# Reading a nanobody interface on an archaeal DUF2110 protein

A lone tryptophan sits beside a glutamate on a β-strand of our target, an archaeal DUF2110 family protein (possibly one domain of it). Neighbouring strands and helices complete the site.

Target: MTSNQYVAIAWEGSREESLPLQAILRTEGYVFTVEENEDFISIEVQIENESIRQLRDDVDALLVHFSSLED

Starting nanobody: QVQLAESGGGLVQAGGSLRLSCAASGRTDSISSMGWFRQAPGKERDFVAGIRVASGSTYYADSVKGRFTITRDNYKNTLYLQMDSLKPEDTAVYYCKGKVPLPYPRVGEIVWGQGTLVTVSS

Predicted complex (target, then binder):
């Protein structure tokens, strides 16, 4: 019996900072939600895999996308 | 790892009060923020209230402002939600949420509890 492993990763920032991130997430096919508050945007990305090792690899790939936006 | 466990849900008459608790265990000193969310049958999970651990700043959904109060006991690592003037539309499973920072700016891992049911009868 195989059960899925999952993790949620949240990012916070301004609306302007979030736009290129949202575009990347849509293009790469990530499942995510966006919560907009008067002070900030919170983006929550859901990552799921059957394997814990693969789940960690998927998270690492997502974190590379976050890092590329800081350039 | 951080684990969250909610308690305090139950059945209450409209106008009544309940206090929910969320006990945090594990590496609890790494939690940067906590909050309460709720999900009514057939609906999406909605934000209720949140608190930032370092500053103590609190935030509320408009639908609960003035009726609900979020607090956190940092010594016990327990989050509370005091719910007063309860209405039937507050009926939902209430979830505790925590955010644990990762070594990237503005990024954290999300942890959820299993939920506690609150039923408000008219």
């Amino acid at each position: 019996m195989t059960s899925n492993q999952y993790v949620a990763i949240a990012w916070e920032g301004s609306r302007e900072e979030s736009l290129p991130l949202q575009a990347i997430l849509r293009t790469e096919g990530y499942v995510f939600t966006v919560e907009e508050n008067e002070d900030f945007i919170s983006i929550e990305v859901q990552i799921e895999n059957e394997s814990i090792r693969q789940l960690r690899d998927d998270v690492d790939a997502l974190l590379v996308h976050f890092s590329s936006l800081e350039d | 790892q951080v684990q969250l466990a909610e308690s305090g849900g139950g059945l209450v008459q409209a106008g009544g009060s309940l206090r929910l608790s969320c006990a945090a265990s594990g590496r609890t000193d790494s939690i940067s923020s906590m909050g309460w969310f709720r999900q009514a049958p057939g609906k999406e999970r909605d934000f209720v209230a949140g608190i930032r651990v370092a500053s103590g700043s609190t935030y509320y959904a408009d639908s609960v402002k003035g009726r609900f109060t979020i607090t956190r006991d940092n010594y016990k690592n327990t989050l509370y939600l005091q719910m007063d003037s309860l209405k039937p539309e507050d009926t939902a499973v209430y979830y505790c949420k925590g955010k644990v920072p990762l070594p990237y700016p503005r990024v954290g891992e999300i942890v959820w509890g299993q939920g506690t049911l609150v039923t408000v009868s008219s």

Numbering runs sequentially along each chain, not by an antibody scheme. Structures and outcomes alike are computed, not measured, with each effect drawn from comparing predicted interfaces. Every mutation is made in the binder, on the best design so far, called the template.

## CDR3 against the helices

Binder Arg106 touches target Trp11 and Glu12 and forms salt bridges with Glu17 and Glu70, while binder Val107 rests on target Phe66. What do R106Y and V107Y do together?

Result: The modelled interaction gets much weaker, and no reliable pose emerges. Lost charge or crowding could be responsible.

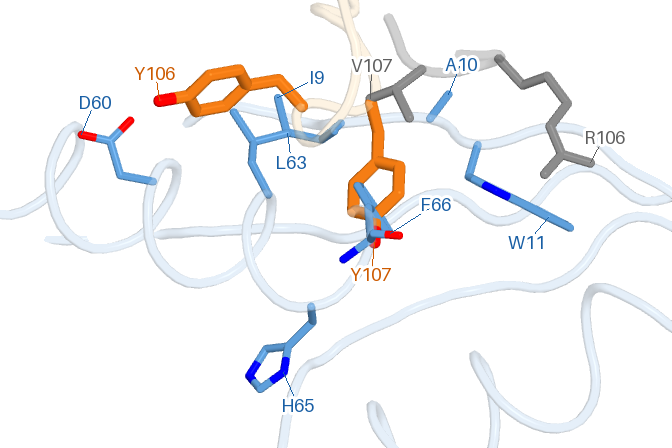
R106Y and V107Y, overlaid on the template's pose near target Trp11 and Phe66, with old side chains gray, new ones orange and target residues blue. The close-ups each come from a single predicted structure, whose polar contacts are dashed; the text follows the consensus of the predictions, so the two can differ.

Binder Tyr104 lies against target Leu63. How does the smaller side chain of Y104V fare?

Result: It scores above the template and replaces it. Val104 touches both Leu63 and Phe66, suggesting that a compact hydrophobic group fits this helix better.

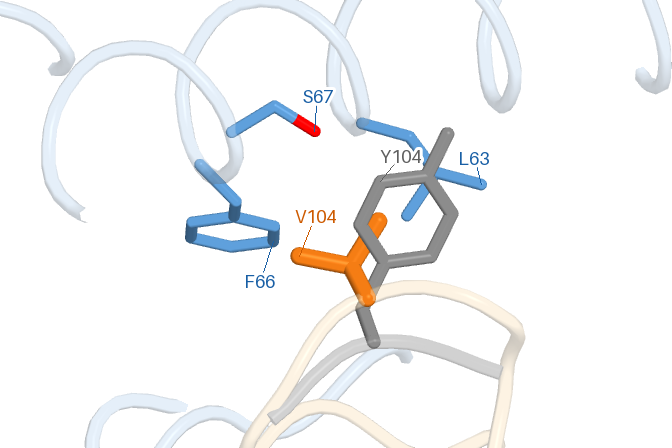
Y104V with target Leu63, Phe66 and Ser67.

## CDR2 and CDR3 along the strands

Binder Arg52 pairs with target Glu12 and touches Phe40, and binder Val107 contacts target Trp11 and Phe66. What follows from R52S with V107N?

Result: The predicted effect is strongly negative, with no trustworthy pose. Removing a charge and making a hydrophobic contact polar may both hurt.

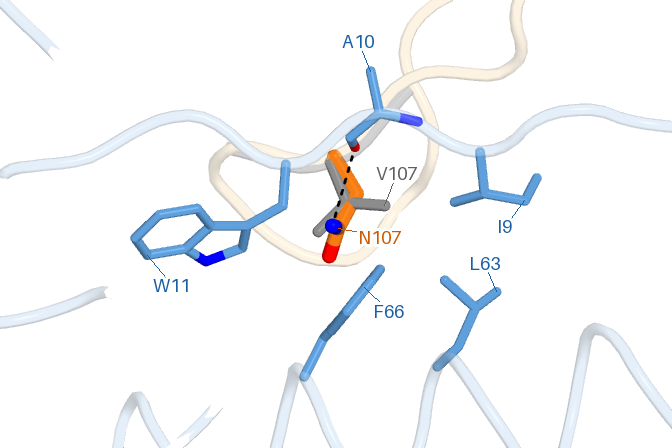
V107N with target Trp11, Leu63 and Phe66.

Binder Val104 covers target Leu63 and Phe66, and binder Glu109 lies on target Val7 and Ile9. What about V104Y with E109L?

Result: This mutant scores below the template. Tyr104 loses Phe66, Leu109 only grazes the strand, and Arg52's salt bridge disappears. Undoing the earlier gain at 104 may be explanation enough.

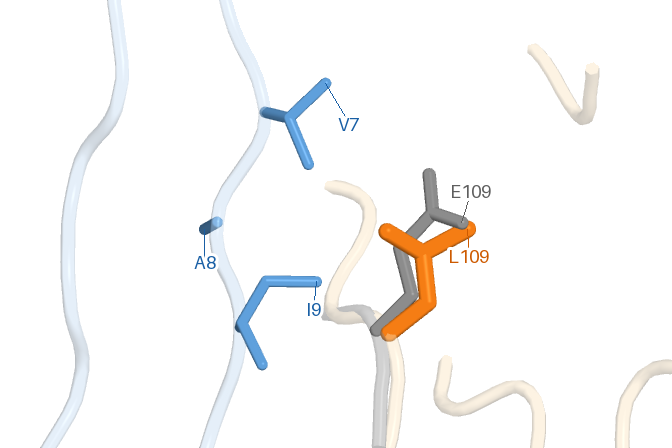
E109L with target Val7, Ala8 and Ile9.

Binder Lys99 touches target Ala10 and pairs with Glu12, while binder Gly108 makes a backbone hydrogen bond to Ala10. What happens with two tyrosines, K99Y and G108Y?

Result: The modelled interaction gets stronger, and both are carried forward. Tyr108 keeps the backbone bond and packs against Glu12, whereas Tyr99 makes little contact. The added packing may outweigh the loss of the Glu12 salt bridges from positions 99 and 52.

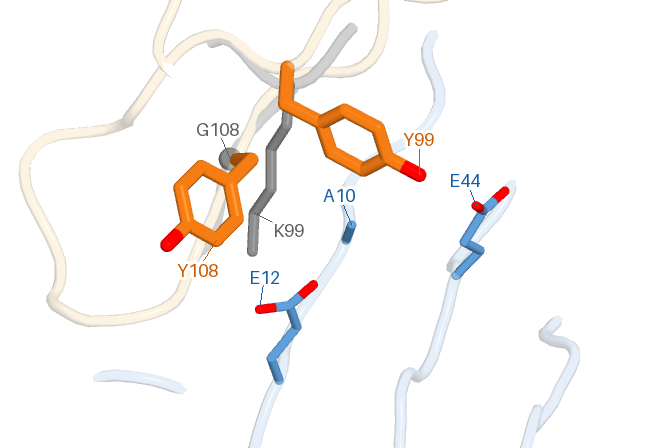
G108Y and K99Y with target Ala10, Glu12 and Glu44.

Binder Tyr59 has no stable contact, and Tyr99 skims target Ala10 and Glu44. Binder Ile110 bonds to the backbone of target Ala8 and touches Ala8, Ala10 and Glu44. Where do Y59W, Y99K and I110V take us?

Result: The predicted effect is positive, giving a new template. Trp59 reaches target Asn37 and Phe40, Lys99 regains Glu12 and hydrogen-bonds to Ser42, and Val110 adds Ile9. Binder Arg52 also recovers Glu12, and framework Trp112 engages target Glu44. No single mutation can take the credit.

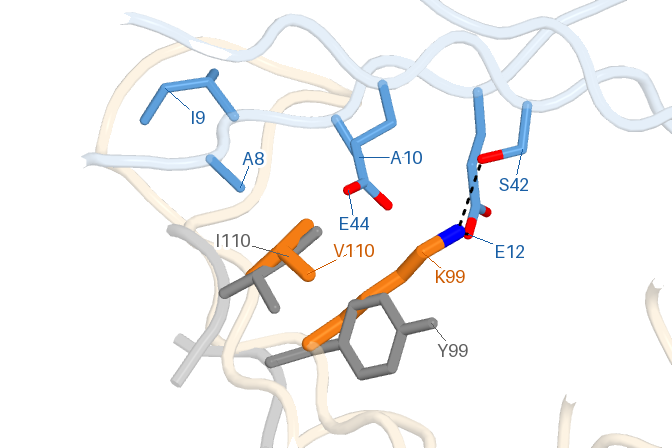
I110V and Y99K with target Ala8, Ala10, Glu12, Ser42 and Glu44.

## The surroundings of target Glu12

Binder Trp59 leans on target Asn37 and Phe40, and binder Arg106 spans target Trp11, Glu12, Glu17 and Glu70. Can tyrosines stand in, through W59Y and R106Y?

Result: The mutant scores far below the template. Tyr59 has no lasting contact, and Tyr106 keeps only the backbone bond to Glu12. A neutral ring probably serves the acidic Glu17 and Glu70 poorly, though both mutations remove contacts.

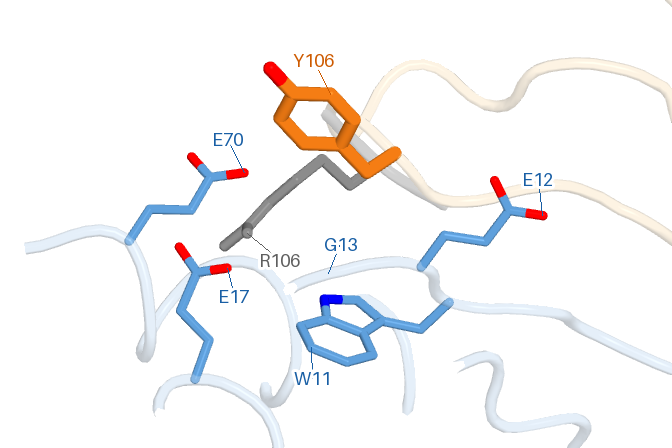
R106Y with target Trp11, Glu12, Glu17 and Glu70.

Binder Tyr108 packs against target Ala10 and Glu12. What does Y108V do alone?

Result: The modelled interaction gets much weaker. Val108 keeps Ala10 and the backbone bond but misses Glu12, while Arg52's salt bridge and Trp59's contacts vanish. The ring seems to help hold CDR2 in place too.

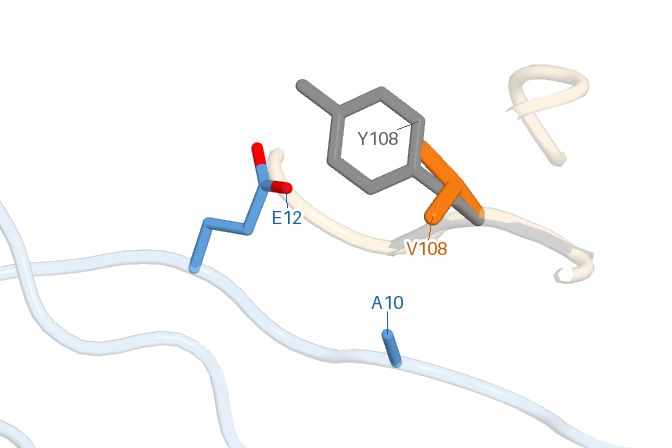
Y108V with target Ala10 and Glu12.

Binder Lys97 pairs with target Glu44, Tyr108 covers Ala10 and Glu12, and Val110 touches Ala8 through Ala10 and Glu44. How do K97L, Y108H and V110I combine?

Result: Their predicted effect is strongly negative. Leu97 has no steady partner, His108 retains just its backbone bond, and Ile110 loses Ile9 and Glu44. Trp59 also lets go, so the cost may be shared.

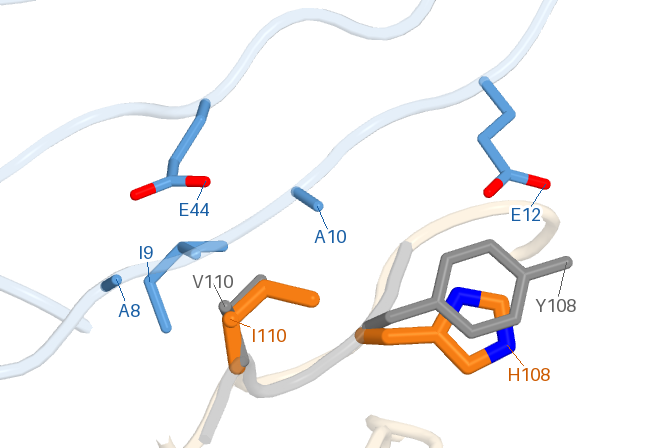
V110I and Y108H with target Ala8, Ile9, Ala10, Glu12 and Glu44.

Binder Arg52 contacts target Glu12 and Phe40. R52K keeps the positive charge, but is charge what counts?

Result: The mutant scores below the template. Lys52 holds neither contact, and Trp59 loses target Asn37. Arginine's longer reach and flat guanidinium group probably matter too.

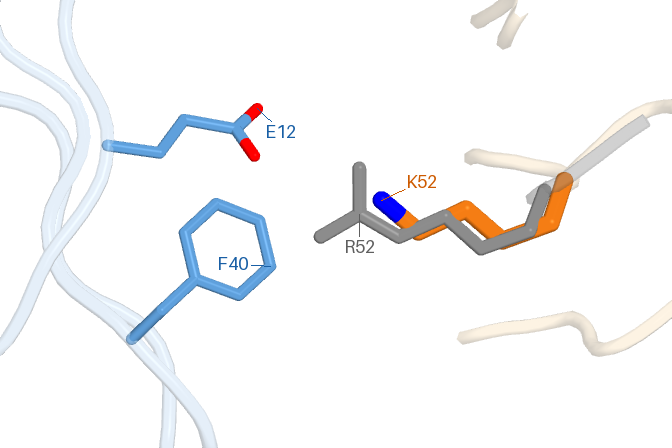
R52K with target Glu12 and Phe40.

## The CDR3 strand and the loop before it

Binder Pro105 touches target Glu70, and binder Val110 sits over target Ala8, Ile9, Ala10 and Glu44. What comes of the more polar P105R and V110T?

Result: The modelled interaction gets weaker. Arg105 gains a salt bridge to Glu70, and Thr110 adds hydrogen bonds to Ala8 and Glu44 but stops packing on Ala8 through Ala10. These polar gains may not repay the lost packing or proline's rigidity.

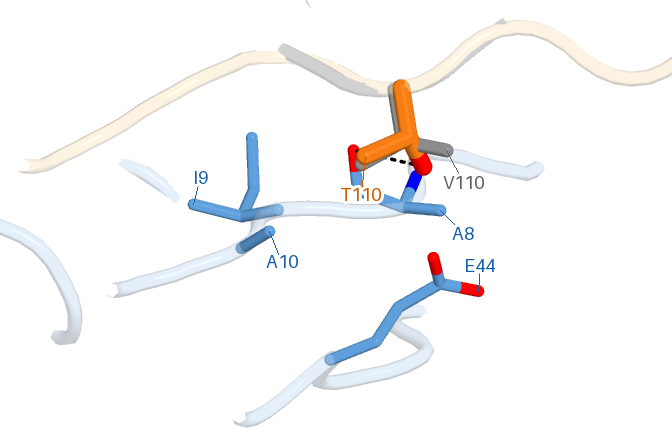
V110T with target Ala8, Ile9, Ala10 and Glu44.

Binder Tyr108 lies across target Ala10 and Glu12. What if Y108F removes its hydroxyl?

Result: The predicted effect is about neutral, and the template keeps tyrosine. Phe108 makes the same contacts, so the ring appears to do the work.

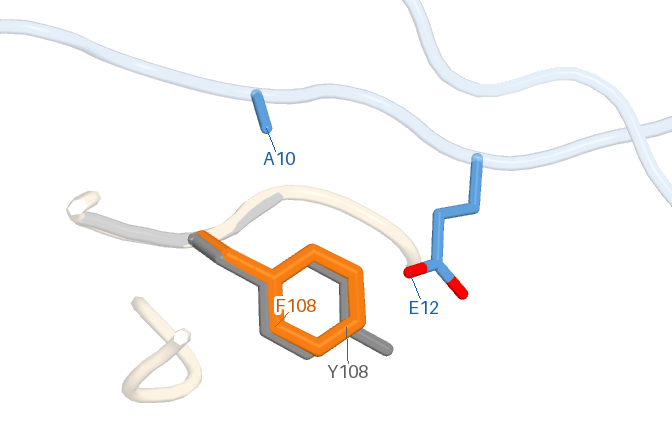
Y108F with target Ala10 and Glu12.

Binder Lys97, Pro105 and Val107 meet target Glu44, Glu70 and Phe66, respectively. What should we expect from K97L, P105Y and V107A?

Result: This mutant scores far below the template. Tyr105 and Ala107 keep their partners, but the salt bridges from 97 to Glu44 and from Arg106 to Glu70 are gone, a plausible source of the drop.

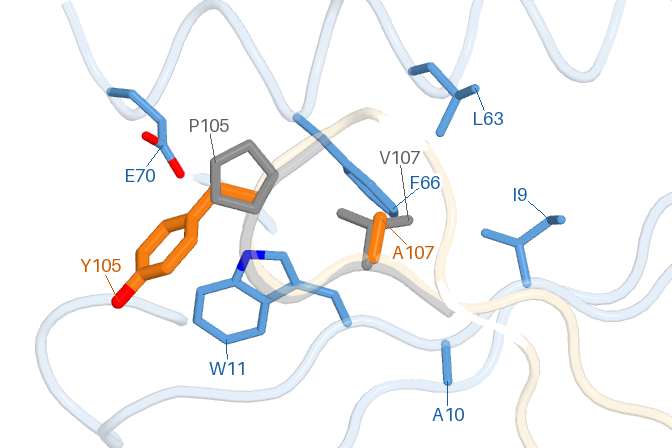
V107A and P105Y with target Trp11, Phe66 and Glu70.

Binder Tyr108 and Val110 bond to the backbone of target Ala10 and Ala8 and pack along that strand. How does it receive Y108V with V110P?

Result: The modelled interaction gets much weaker. Val108 again misses Glu12, and Pro110, lacking an amide hydrogen, loses the backbone bond to Ala8. Since Y108V alone is very costly, proline's share is uncertain.

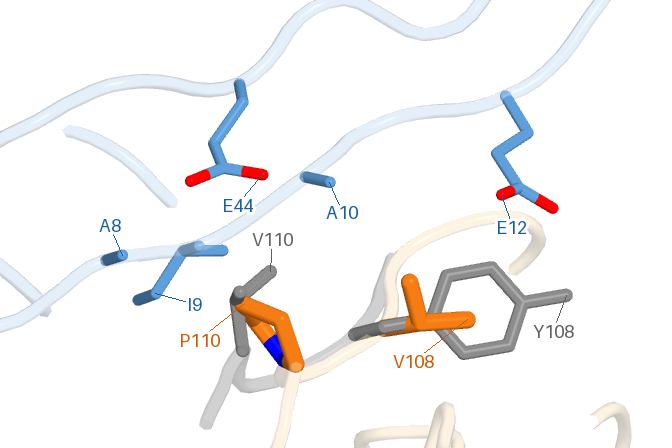
V110P and Y108V with target Ala8, Ala10, Glu12 and Glu44.

Binder Glu109 now only brushes target Ala8 and Ile9. Does removing its charge with E109Q matter?

Result: The mutant scores about level with the template, which stays. Gln109 makes equally faint contact, suggesting that this charge contributes little.

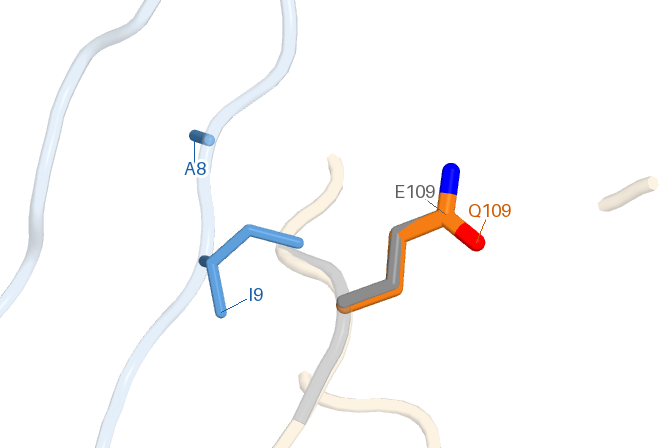
E109Q with target Ala8 and Ile9.

Binder Val107 touches target Phe66, Tyr108 covers Ala10 and Glu12, and Glu109 skims Ala8 and Ile9. What do V107T, Y108D and E109D bring?

Result: The predicted effect is strongly negative, and the pose shifts. Thr107 still meets Phe66 and Asp109 remains marginal, while Asp108 keeps only its backbone bond. Trading the ring for an acid near Glu12 is a likely contributor.

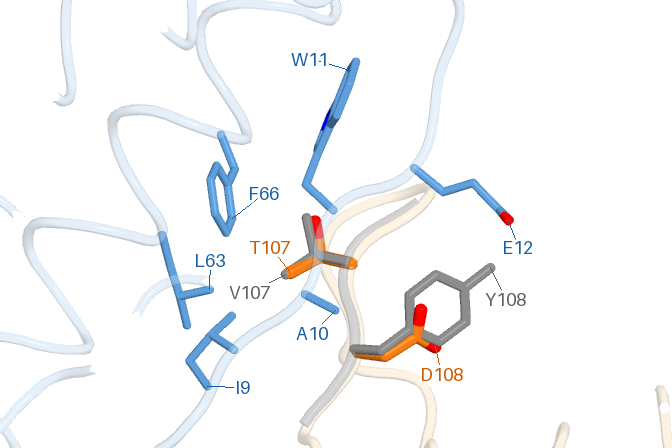
Y108D and V107T with target Ala10, Trp11, Glu12 and Phe66.

## What this target wants

The best design carries Y59W, Y104V, G108Y and I110V. It scores far above the start, with a confidently predicted interface.

Final nanobody: QVQLAESGGGLVQAGGSLRLSCAASGRTDSISSMGWFRQAPGKERDFVAGIRVASGSTWYADSVKGRFTITRDNYKNTLYLQMDSLKPEDTAVYYCKGKVPLPVPRVYEVVWGQGTLVTVSS

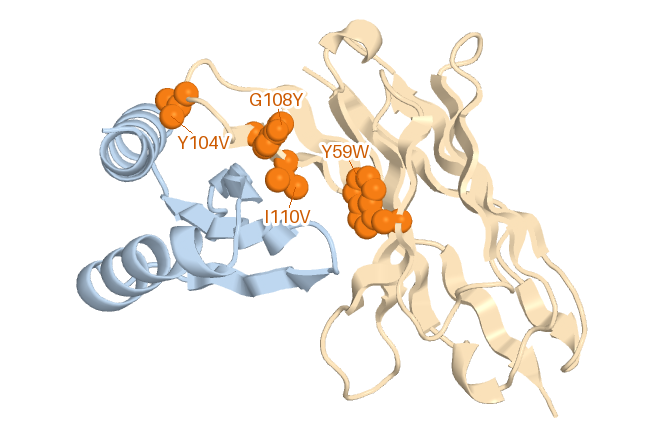
The final complex, with the target pale blue, the binder pale orange and side chains that differ from the start as orange spheres.

The predictions favor a CDR3 that pairs with the target's strand, bonding from binder positions 106, 108 and 110 to the backbone of Glu12, Ala10 and Ala8. Position 108 wants a tyrosine or phenylalanine ring, and 104 prefers valine to tyrosine against target Leu63 and Phe66. Valines at 107 and 110, Pro105 and Trp59 supply further packing, although none is tested alone.

Positive side chains answer the target's acids: Arg52 and Lys99 at Glu12, Lys97 at Glu44, and Arg106 at Glu17 and Glu70. Only the preference for arginine over lysine at 52 is isolated. Position 109 accepts glutamate or glutamine.

The predictions advise against valine at 108 and, less certainly, histidine or aspartate there, neutral replacements for Lys97 or Arg106, proline at 110, and trading hydrophobic packing for extra polar bonds.